# Mutating a minibinder against a Gemmobacter Hpt domain-containing protein

The target is an Hpt domain-containing protein from Gemmobacter, possibly just one domain of it.

Target sequence: MQPRTMPDSKGDTETCLLGDGGTLRDILMLAGPDIAPRLLAQITADLTQTANQLRPALAQRDWPLIRAQTHVLISVAGTIGAMGLHAEACRLNTAAHLRDEAQTAALAPALMDDLSRLIALIDALGTAP

Starting binder sequence: SSEQALKLLKFAFNNGADAFALRKIINILDPRVTREIVDELEREFADRSPDYKELFEELKKRY

Co-folded model of the target and the binder:
């Protein structure tokens, strides 16, 4: 149950994708101004590369590549506290181990959408004044 | 600073980051990571996971 509270669609997306955002914020604060931009750039690069590799892998049913790329998502999402995406990646990784075409097709659209939104969110954080 | 690198790495270990993520963080921090930092982290974290033990064996070759 979610009441309609959309004062800022971007804000609701951030909460949904990053939880309270505290894990990523703490990582960036501990990294400091010299390292934080490099960490954000690395996170964006890893997520973007994963999306670019996972999209054709899903279309081609390339099970080893799907497993490898969902493993990257499990690691990155878990580290930054994106626990919704982490759970989706775990489920897709399991489906790919089982070579379960139906479950993969069922899980992939939401995962790819959430991944795209997370990339945009993190990219905006790196460029926000 | 090496002190900030240690604090960040301790946070990542305590937050449960896997060895894959920790390698990437260490690579970004690299000039600030010292053998003393690796040894301190090993003493605190290596026994929490076989994957962490393997990570520290790798790091000790590098640093």
């Amino acid at each position: 149950m979610q009441p309609r509270t959309m004062p800022d669609s971007k804000g609701d997306t951030e909460t949904c994708l990053l939880g309270d955002g505290g894990t990523l914020r703490d990582i960036l604060m501990l990294a400091g101004p010299d390292i934080a931009p490099r960490l954000l750039a690395q996170i964006t690069a890893d997520l973007t590369q994963t999306a670019n590799q996972l999209r054709p892998a899903l279309a081609q049913r390339d099970w080893p590549l799907i497993r490898a790329q969902t493993h990257v998502l499990i690691s990155v999402a878990g580290t930054i506290g994106a626990m919704g995406l982490h759970a989706e990646a775990c489920r897709l990784n399991t489906a790919a181990h089982l070579r379960d075409e139906a479950q993969t097709a069922a899980l992939a659209p939401a995962l790819m959408d959430d991944l795209s939104r997370l990339i945009a969110l993190i990219d905006a954080l790196g460029t926000a004044p | 600073s090496s002190e900030q690198a240690l604090k960040l790495l301790k946070f990542a270990f305590n937050n449960g980051a896997d060895a894959f993520a920790l390698r990437k963080i260490i690579n970004i921090l690299d000039p600030r990571v010292t053998r003393e930092i690796v040894d301190e982290l090993e003493r605190e974290f290596a026994d929490r996971s076989p994957d962490y033990k393997e990570l520290f064996e790798e790091l000790k070759k590098r640093y």

All structures and outcomes here are computational predictions, and none is measured in an assay.

## The exposed side chains of helices 1 and 2

Variant 1, Lys24→Arg, is predicted to be tolerated, with no clear gain. On binder helix 2, either side chain forms a salt bridge with target Asp46, and arginine also reaches target Gln42. The shared positive charge may be what matters. The starting design remains the running best.

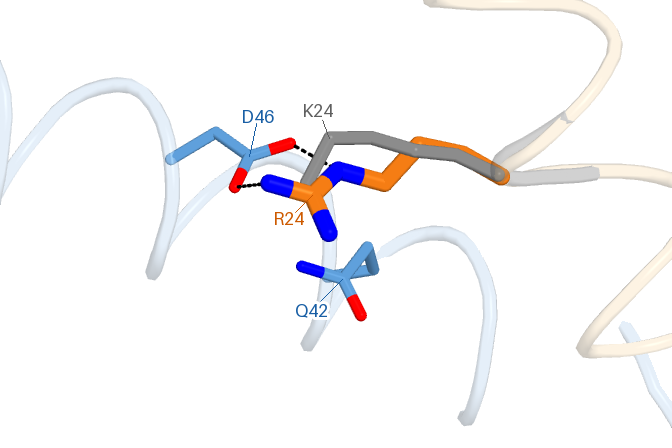
Lys24→Arg beside target Gln42 and Asp46, with the old side chain gray, the new one orange and target residues blue. Throughout, dashed lines are the polar contacts of just the one model drawn; the text counts only contacts that most of the models share.

Variant 2, Lys7→Arg, scores about level with the running best and is not kept. Both residues only graze target Leu30 from helix 1, so the swap changes little at the interface.

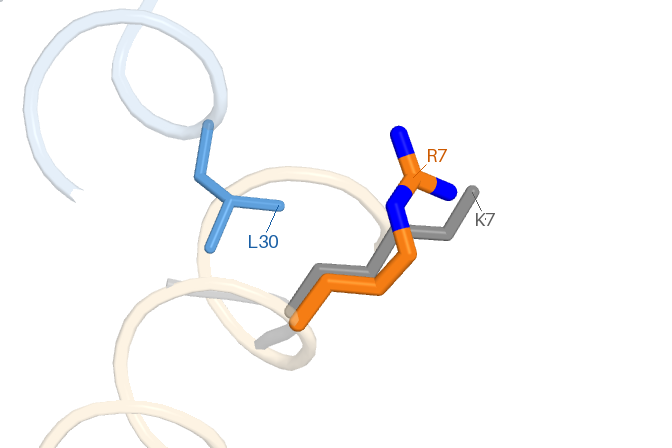
Lys7→Arg beside target Leu30.

Variant 3 pairs Lys7→Arg with Leu8→Ile and is predicted to be severely damaging. Binder Leu8 normally rests against target Ile27, Leu30 and Ala31, whereas this variant cannot be placed reliably. Since Arg7 alone is tolerated, isoleucine is the likelier cause, perhaps because branching near the backbone fits this patch poorly.

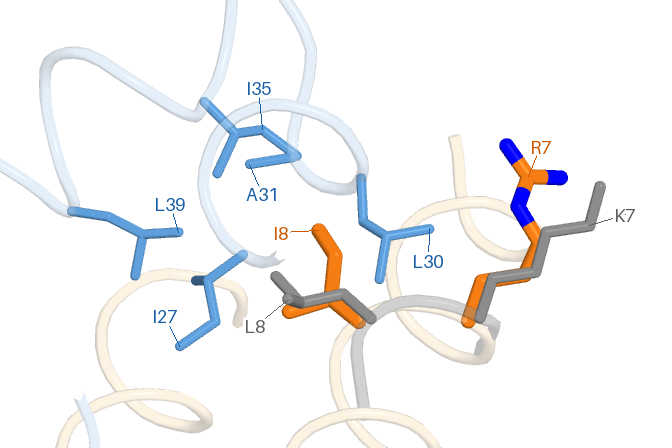
Leu8→Ile and Lys7→Arg with target Ile27, Leu30, Ala31, Ile35 and Leu39.

Variant 4, Phe20→Met with Ala21→Met, has a neutral predicted effect and is set aside. On helix 2, Met20 keeps target Val72 but loses Ser75. Met21 trades alanine's backbone hydrogen bond to target Ser75 and contact with Thr79 for several glancing contacts. New packing by binder Ala17, Lys24 and Ile28 may offset these losses.

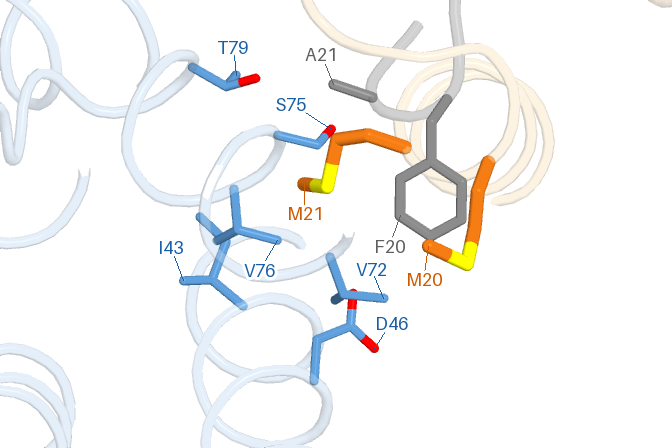
Ala21→Met and Phe20→Met with target Ile43, Asp46, Val72, Ser75, Val76 and Thr79.

## Around target Leu30 and Ile35

Variant 5, Gln4→Trp, scores far below the running best. Glutamine, early in helix 1, only brushes target Leu30, yet with tryptophan the binder's placement becomes uncertain. The rigid indole may be too bulky here.

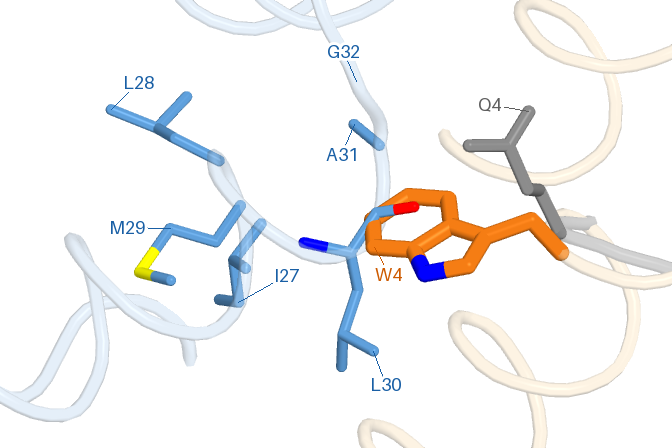
Gln4→Trp, laid onto the earlier design's pose, with target residues Ile27 through Gly32.

Variant 6, Phe11→Arg with Ile28→Thr, is expected to reduce affinity sharply. In the running best, Phe11 on helix 1 covers target Asp26, Ile27 and Leu30, while Ile28 on helix 2 meets target Arg38, Leu39 and Gln42. The variant yields no dependable complex. Making two hydrophobic contacts more polar is a plausible cause, though their effects cannot be separated.

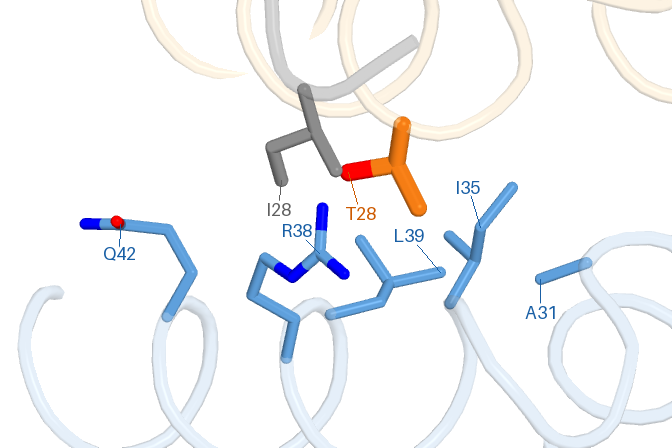
Ile28→Thr with target Ala31, Ile35, Arg38, Leu39 and Gln42.

Variant 7, Gln4→Arg, is expected to enhance affinity. Where glutamine skims target Leu30, arginine lies along Leu30, Ala31 and Gly32 and hydrogen-bonds to the backbone of target Met29 and Leu30. A target helix ends here, and its free carbonyls probably suit a long, flexible, positively charged donor. This variant becomes the running best.

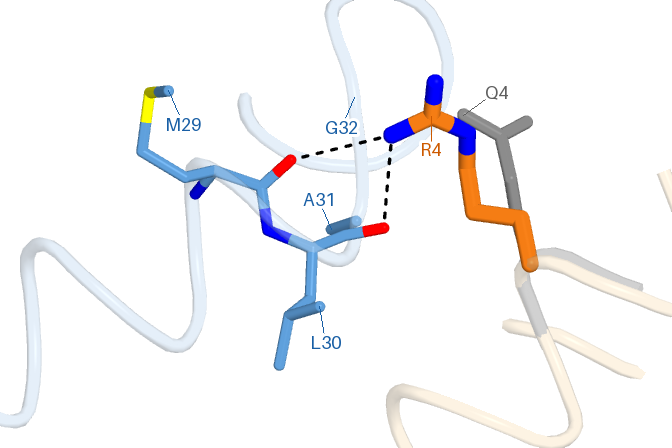
Gln4→Arg with target Met29, Leu30, Ala31 and Gly32.

Variant 8, Leu8→Met with Leu29→Tyr, is a much poorer predicted binder. Beforehand, Leu8 sits against target Ile27, Leu30 and Ala31, and Leu29 on helix 2 against target Ile35. Afterwards no trustworthy arrangement emerges. Both replacements retain nonpolar character, which suggests a problem of shape at either site or both.

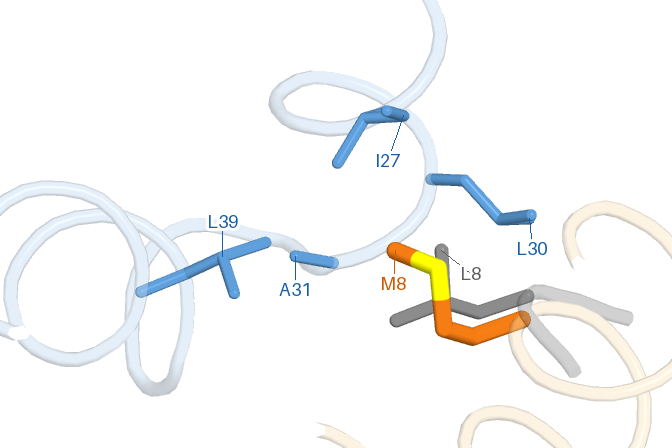
Leu8→Met with target Ile27, Leu30, Ala31 and Leu39.

## Around target Ser75 and Leu39

For variant 9, Ala12→Leu with Ala21→Met, the predicted effect is positive. Ala12 on helix 1 has no consistent partner, but leucine reaches target Ile27. Met21 gives up the backbone hydrogen bond to target Ser75 and spreads across Ser75, Val76 and Thr79. Binder Ile25 also gains contact with target Leu39, and binder Ile28 with target Ile35. The larger side chains plausibly fill unused space, although neither is tested alone and Met21 brings no net gain in variant 4. Both mutations join Arg4 in the running best.

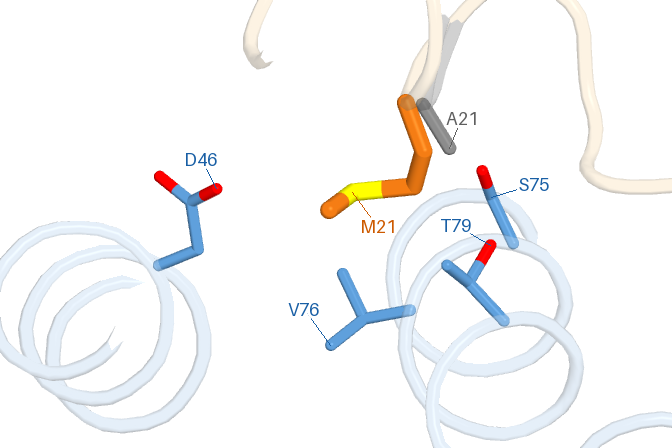
Ala21→Met with target Asp46, Ser75, Val76 and Thr79.

Variant 10, Asp18→Gly with Ile28→Asp, is predicted to be highly damaging. In the loop before helix 2, Asp18 leans on target Ser75 and hydrogen-bonds to it, while glycine offers only a backbone bond. Asp28 retains the backbone bond to target Arg38 but loses isoleucine's packing against Ile35, Arg38, Leu39 and Gln42. Binder Arg4 and Met21 also lose contacts, and gains at Ala17 and Leu29 apparently do not compensate.

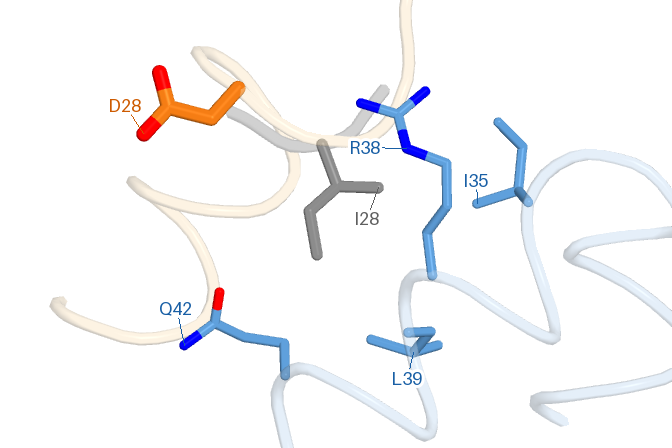
Ile28→Asp with target Ile35, Arg38, Leu39 and Gln42.

Variant 11, Met21→Phe, scores far below the running best. Methionine's contacts with target Ser75, Val76 and Thr79 give way to faint ones with Asp46, Ser75 and Val76, and binder Arg4 loses its hydrogen bond to target Leu30. A site that accepts alanine and flexible methionine seems unable to seat a rigid ring.

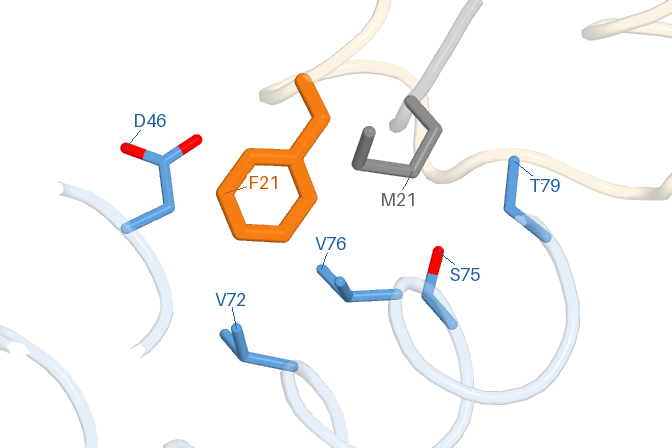
Met21→Phe with target Asp46, Val72, Ser75, Val76 and Thr79.

## Helix 1 and the end of a target helix

Variant 12, Arg4→Glu with Ile37→Met, is expected to reduce affinity. Glutamate loses arginine's hydrogen bonds and keeps only a light touch on target Leu30, consistent with a carboxylate being unable to donate to backbone carbonyls. Position 37 on binder helix 3 has no stable target contact either way, so position 4 is the likelier cause.

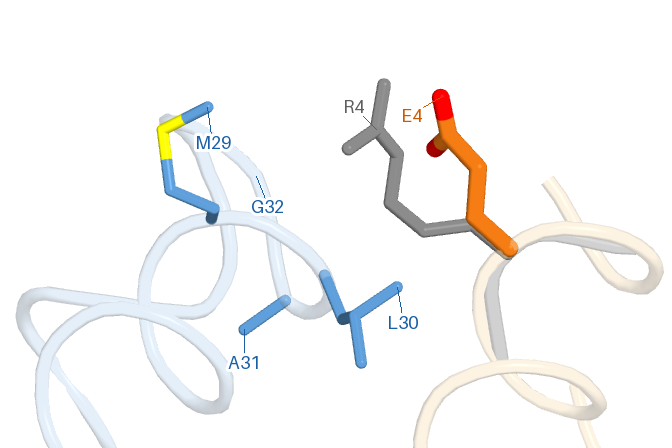
Arg4→Glu with target Met29, Leu30, Ala31 and Gly32.

For variant 13, Leu8→Glu with Asp18→Lys, the predicted effect is strongly negative. One mutation puts a charge where leucine meets target Ile27, Leu30 and Ala31, and the other reverses the charge beside target Ser75. The binder can no longer be positioned with confidence. Burying glutamate would be costly, but either change could contribute.

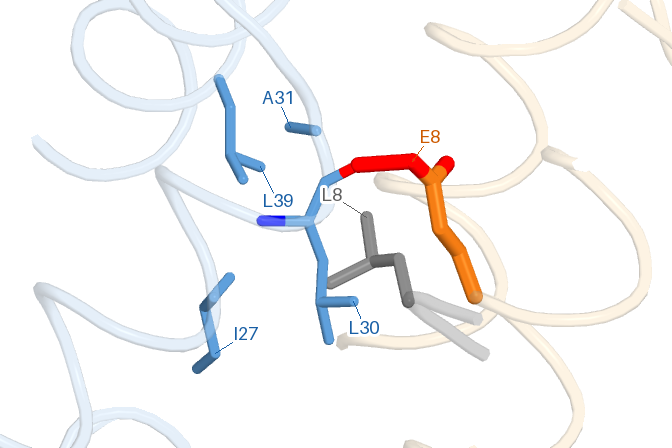
Leu8→Glu with target Ile27, Leu30, Ala31 and Leu39.

Variant 14, Arg4→Gln with Asn14→Arg, is a poorer predicted binder than the running best. Glutamine again just skims target Leu30, without the backbone hydrogen bonds. Neither residue at position 14 on helix 1 engages the target consistently. Arginine's value therefore seems to lie in its local contacts more than in the binder's net charge.

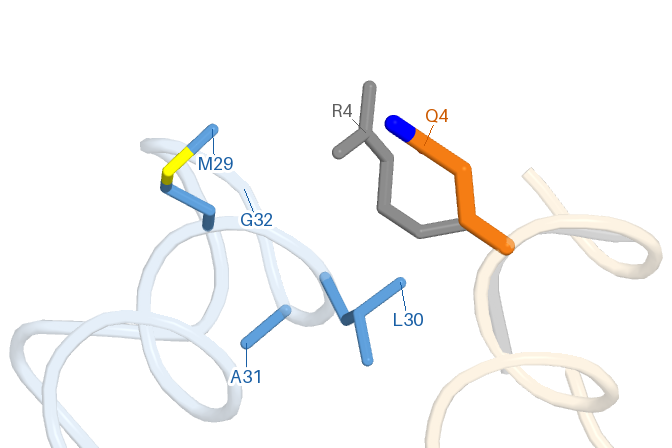
Arg4→Gln with target Met29, Leu30, Ala31 and Gly32.

## Helix 2 and the preceding loop

Variant 15, Ile25→Val with Ile28→Ala, is expected to reduce affinity greatly. Val25 scarcely reaches target Leu39, which isoleucine contacts fully. Ala28 keeps the backbone bond to target Arg38 but loses the packing against Ile35, Arg38, Leu39 and Gln42. As in variant 10, that bond seems insufficient without nonpolar bulk around it.

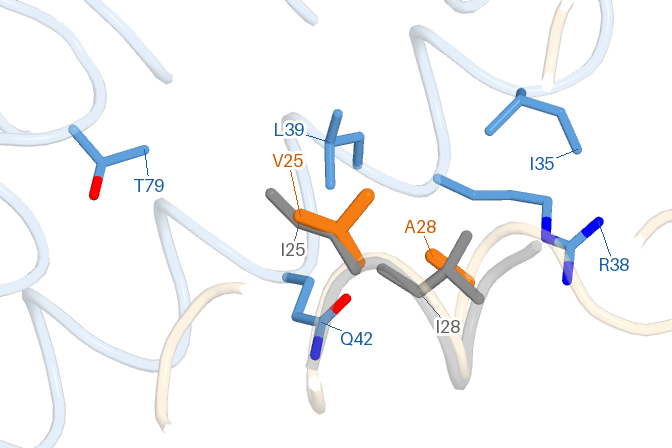
Ile28→Ala and Ile25→Val with target Ile35, Arg38, Leu39, Gln42 and Thr79.

Variant 16, Ala17→Thr with Phe20→Met, is predicted to be advantageous. In the loop, threonine settles against target Thr79, which alanine only grazes. Met20 exchanges phenylalanine's packing against target Val72 and Ser75 for light contacts with Val72, Ser75 and Val76. The contacts point toward Thr17, but no variant isolates it. Both mutations are carried forward.

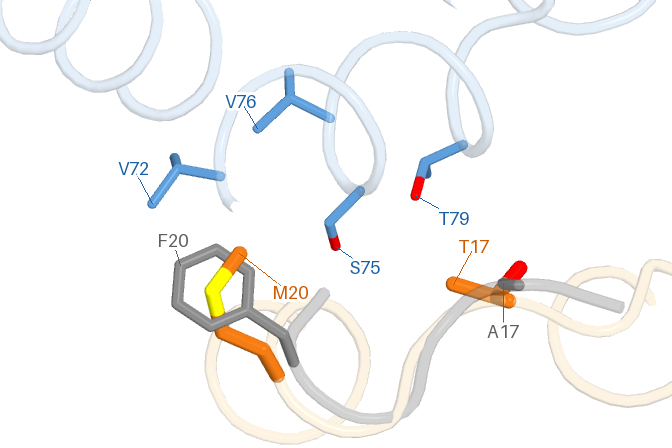
Phe20→Met and Ala17→Thr with target Val72, Ser75, Val76 and Thr79.

## The whole interface

Variant 16 is the best design overall and a far better predicted binder than the start. It carries Gln4→Arg, Ala12→Leu, Ala17→Thr, Phe20→Met and Ala21→Met, and its interface is modelled with confidence.

Final binder sequence: SSERALKLLKFLFNNGTDAMMLRKIINILDPRVTREIVDELEREFADRSPDYKELFEELKKRY

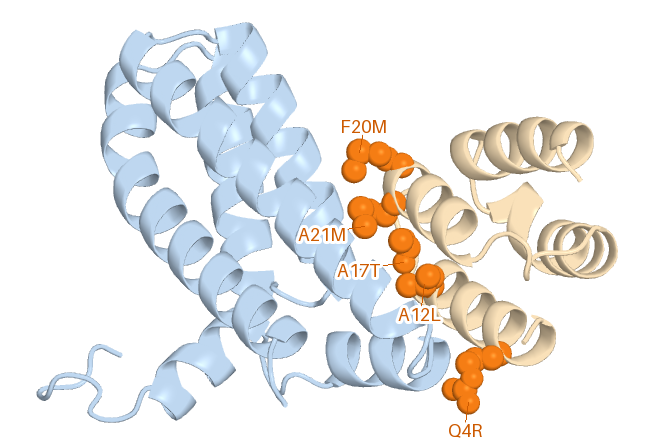
The final complex, with the target pale blue, the binder pale orange and side chains that differ from the start as orange spheres.

On binder helix 1, the predictions favor hydrophobic Leu8, Phe11 and Leu12 over the target patch of Ile27, Leu30 and Ala31. They also favor arginine at position 4, which in the final design hydrogen-bonds to the backbone of target Met29.

On helix 2, they favor aliphatic Ile25, Ile28 and Leu29 against target Ile35 and Leu39, flexible Met21 across target Ser75, Val76 and Thr79, and either lysine or arginine at position 24 opposite target Asp46. In the loop, Thr17 meets target Thr79 and Asp18 hydrogen-bonds to target Ser75. Binder position 7 accepts lysine or arginine, and position 20 appears to accept phenylalanine or methionine.

The predictions disfavor tryptophan at binder position 4 and phenylalanine at 21. With less certainty, because the evidence comes from paired mutations, they also argue against an acid at 4, reshaping or charging Leu8, and making Ile28 smaller or more polar.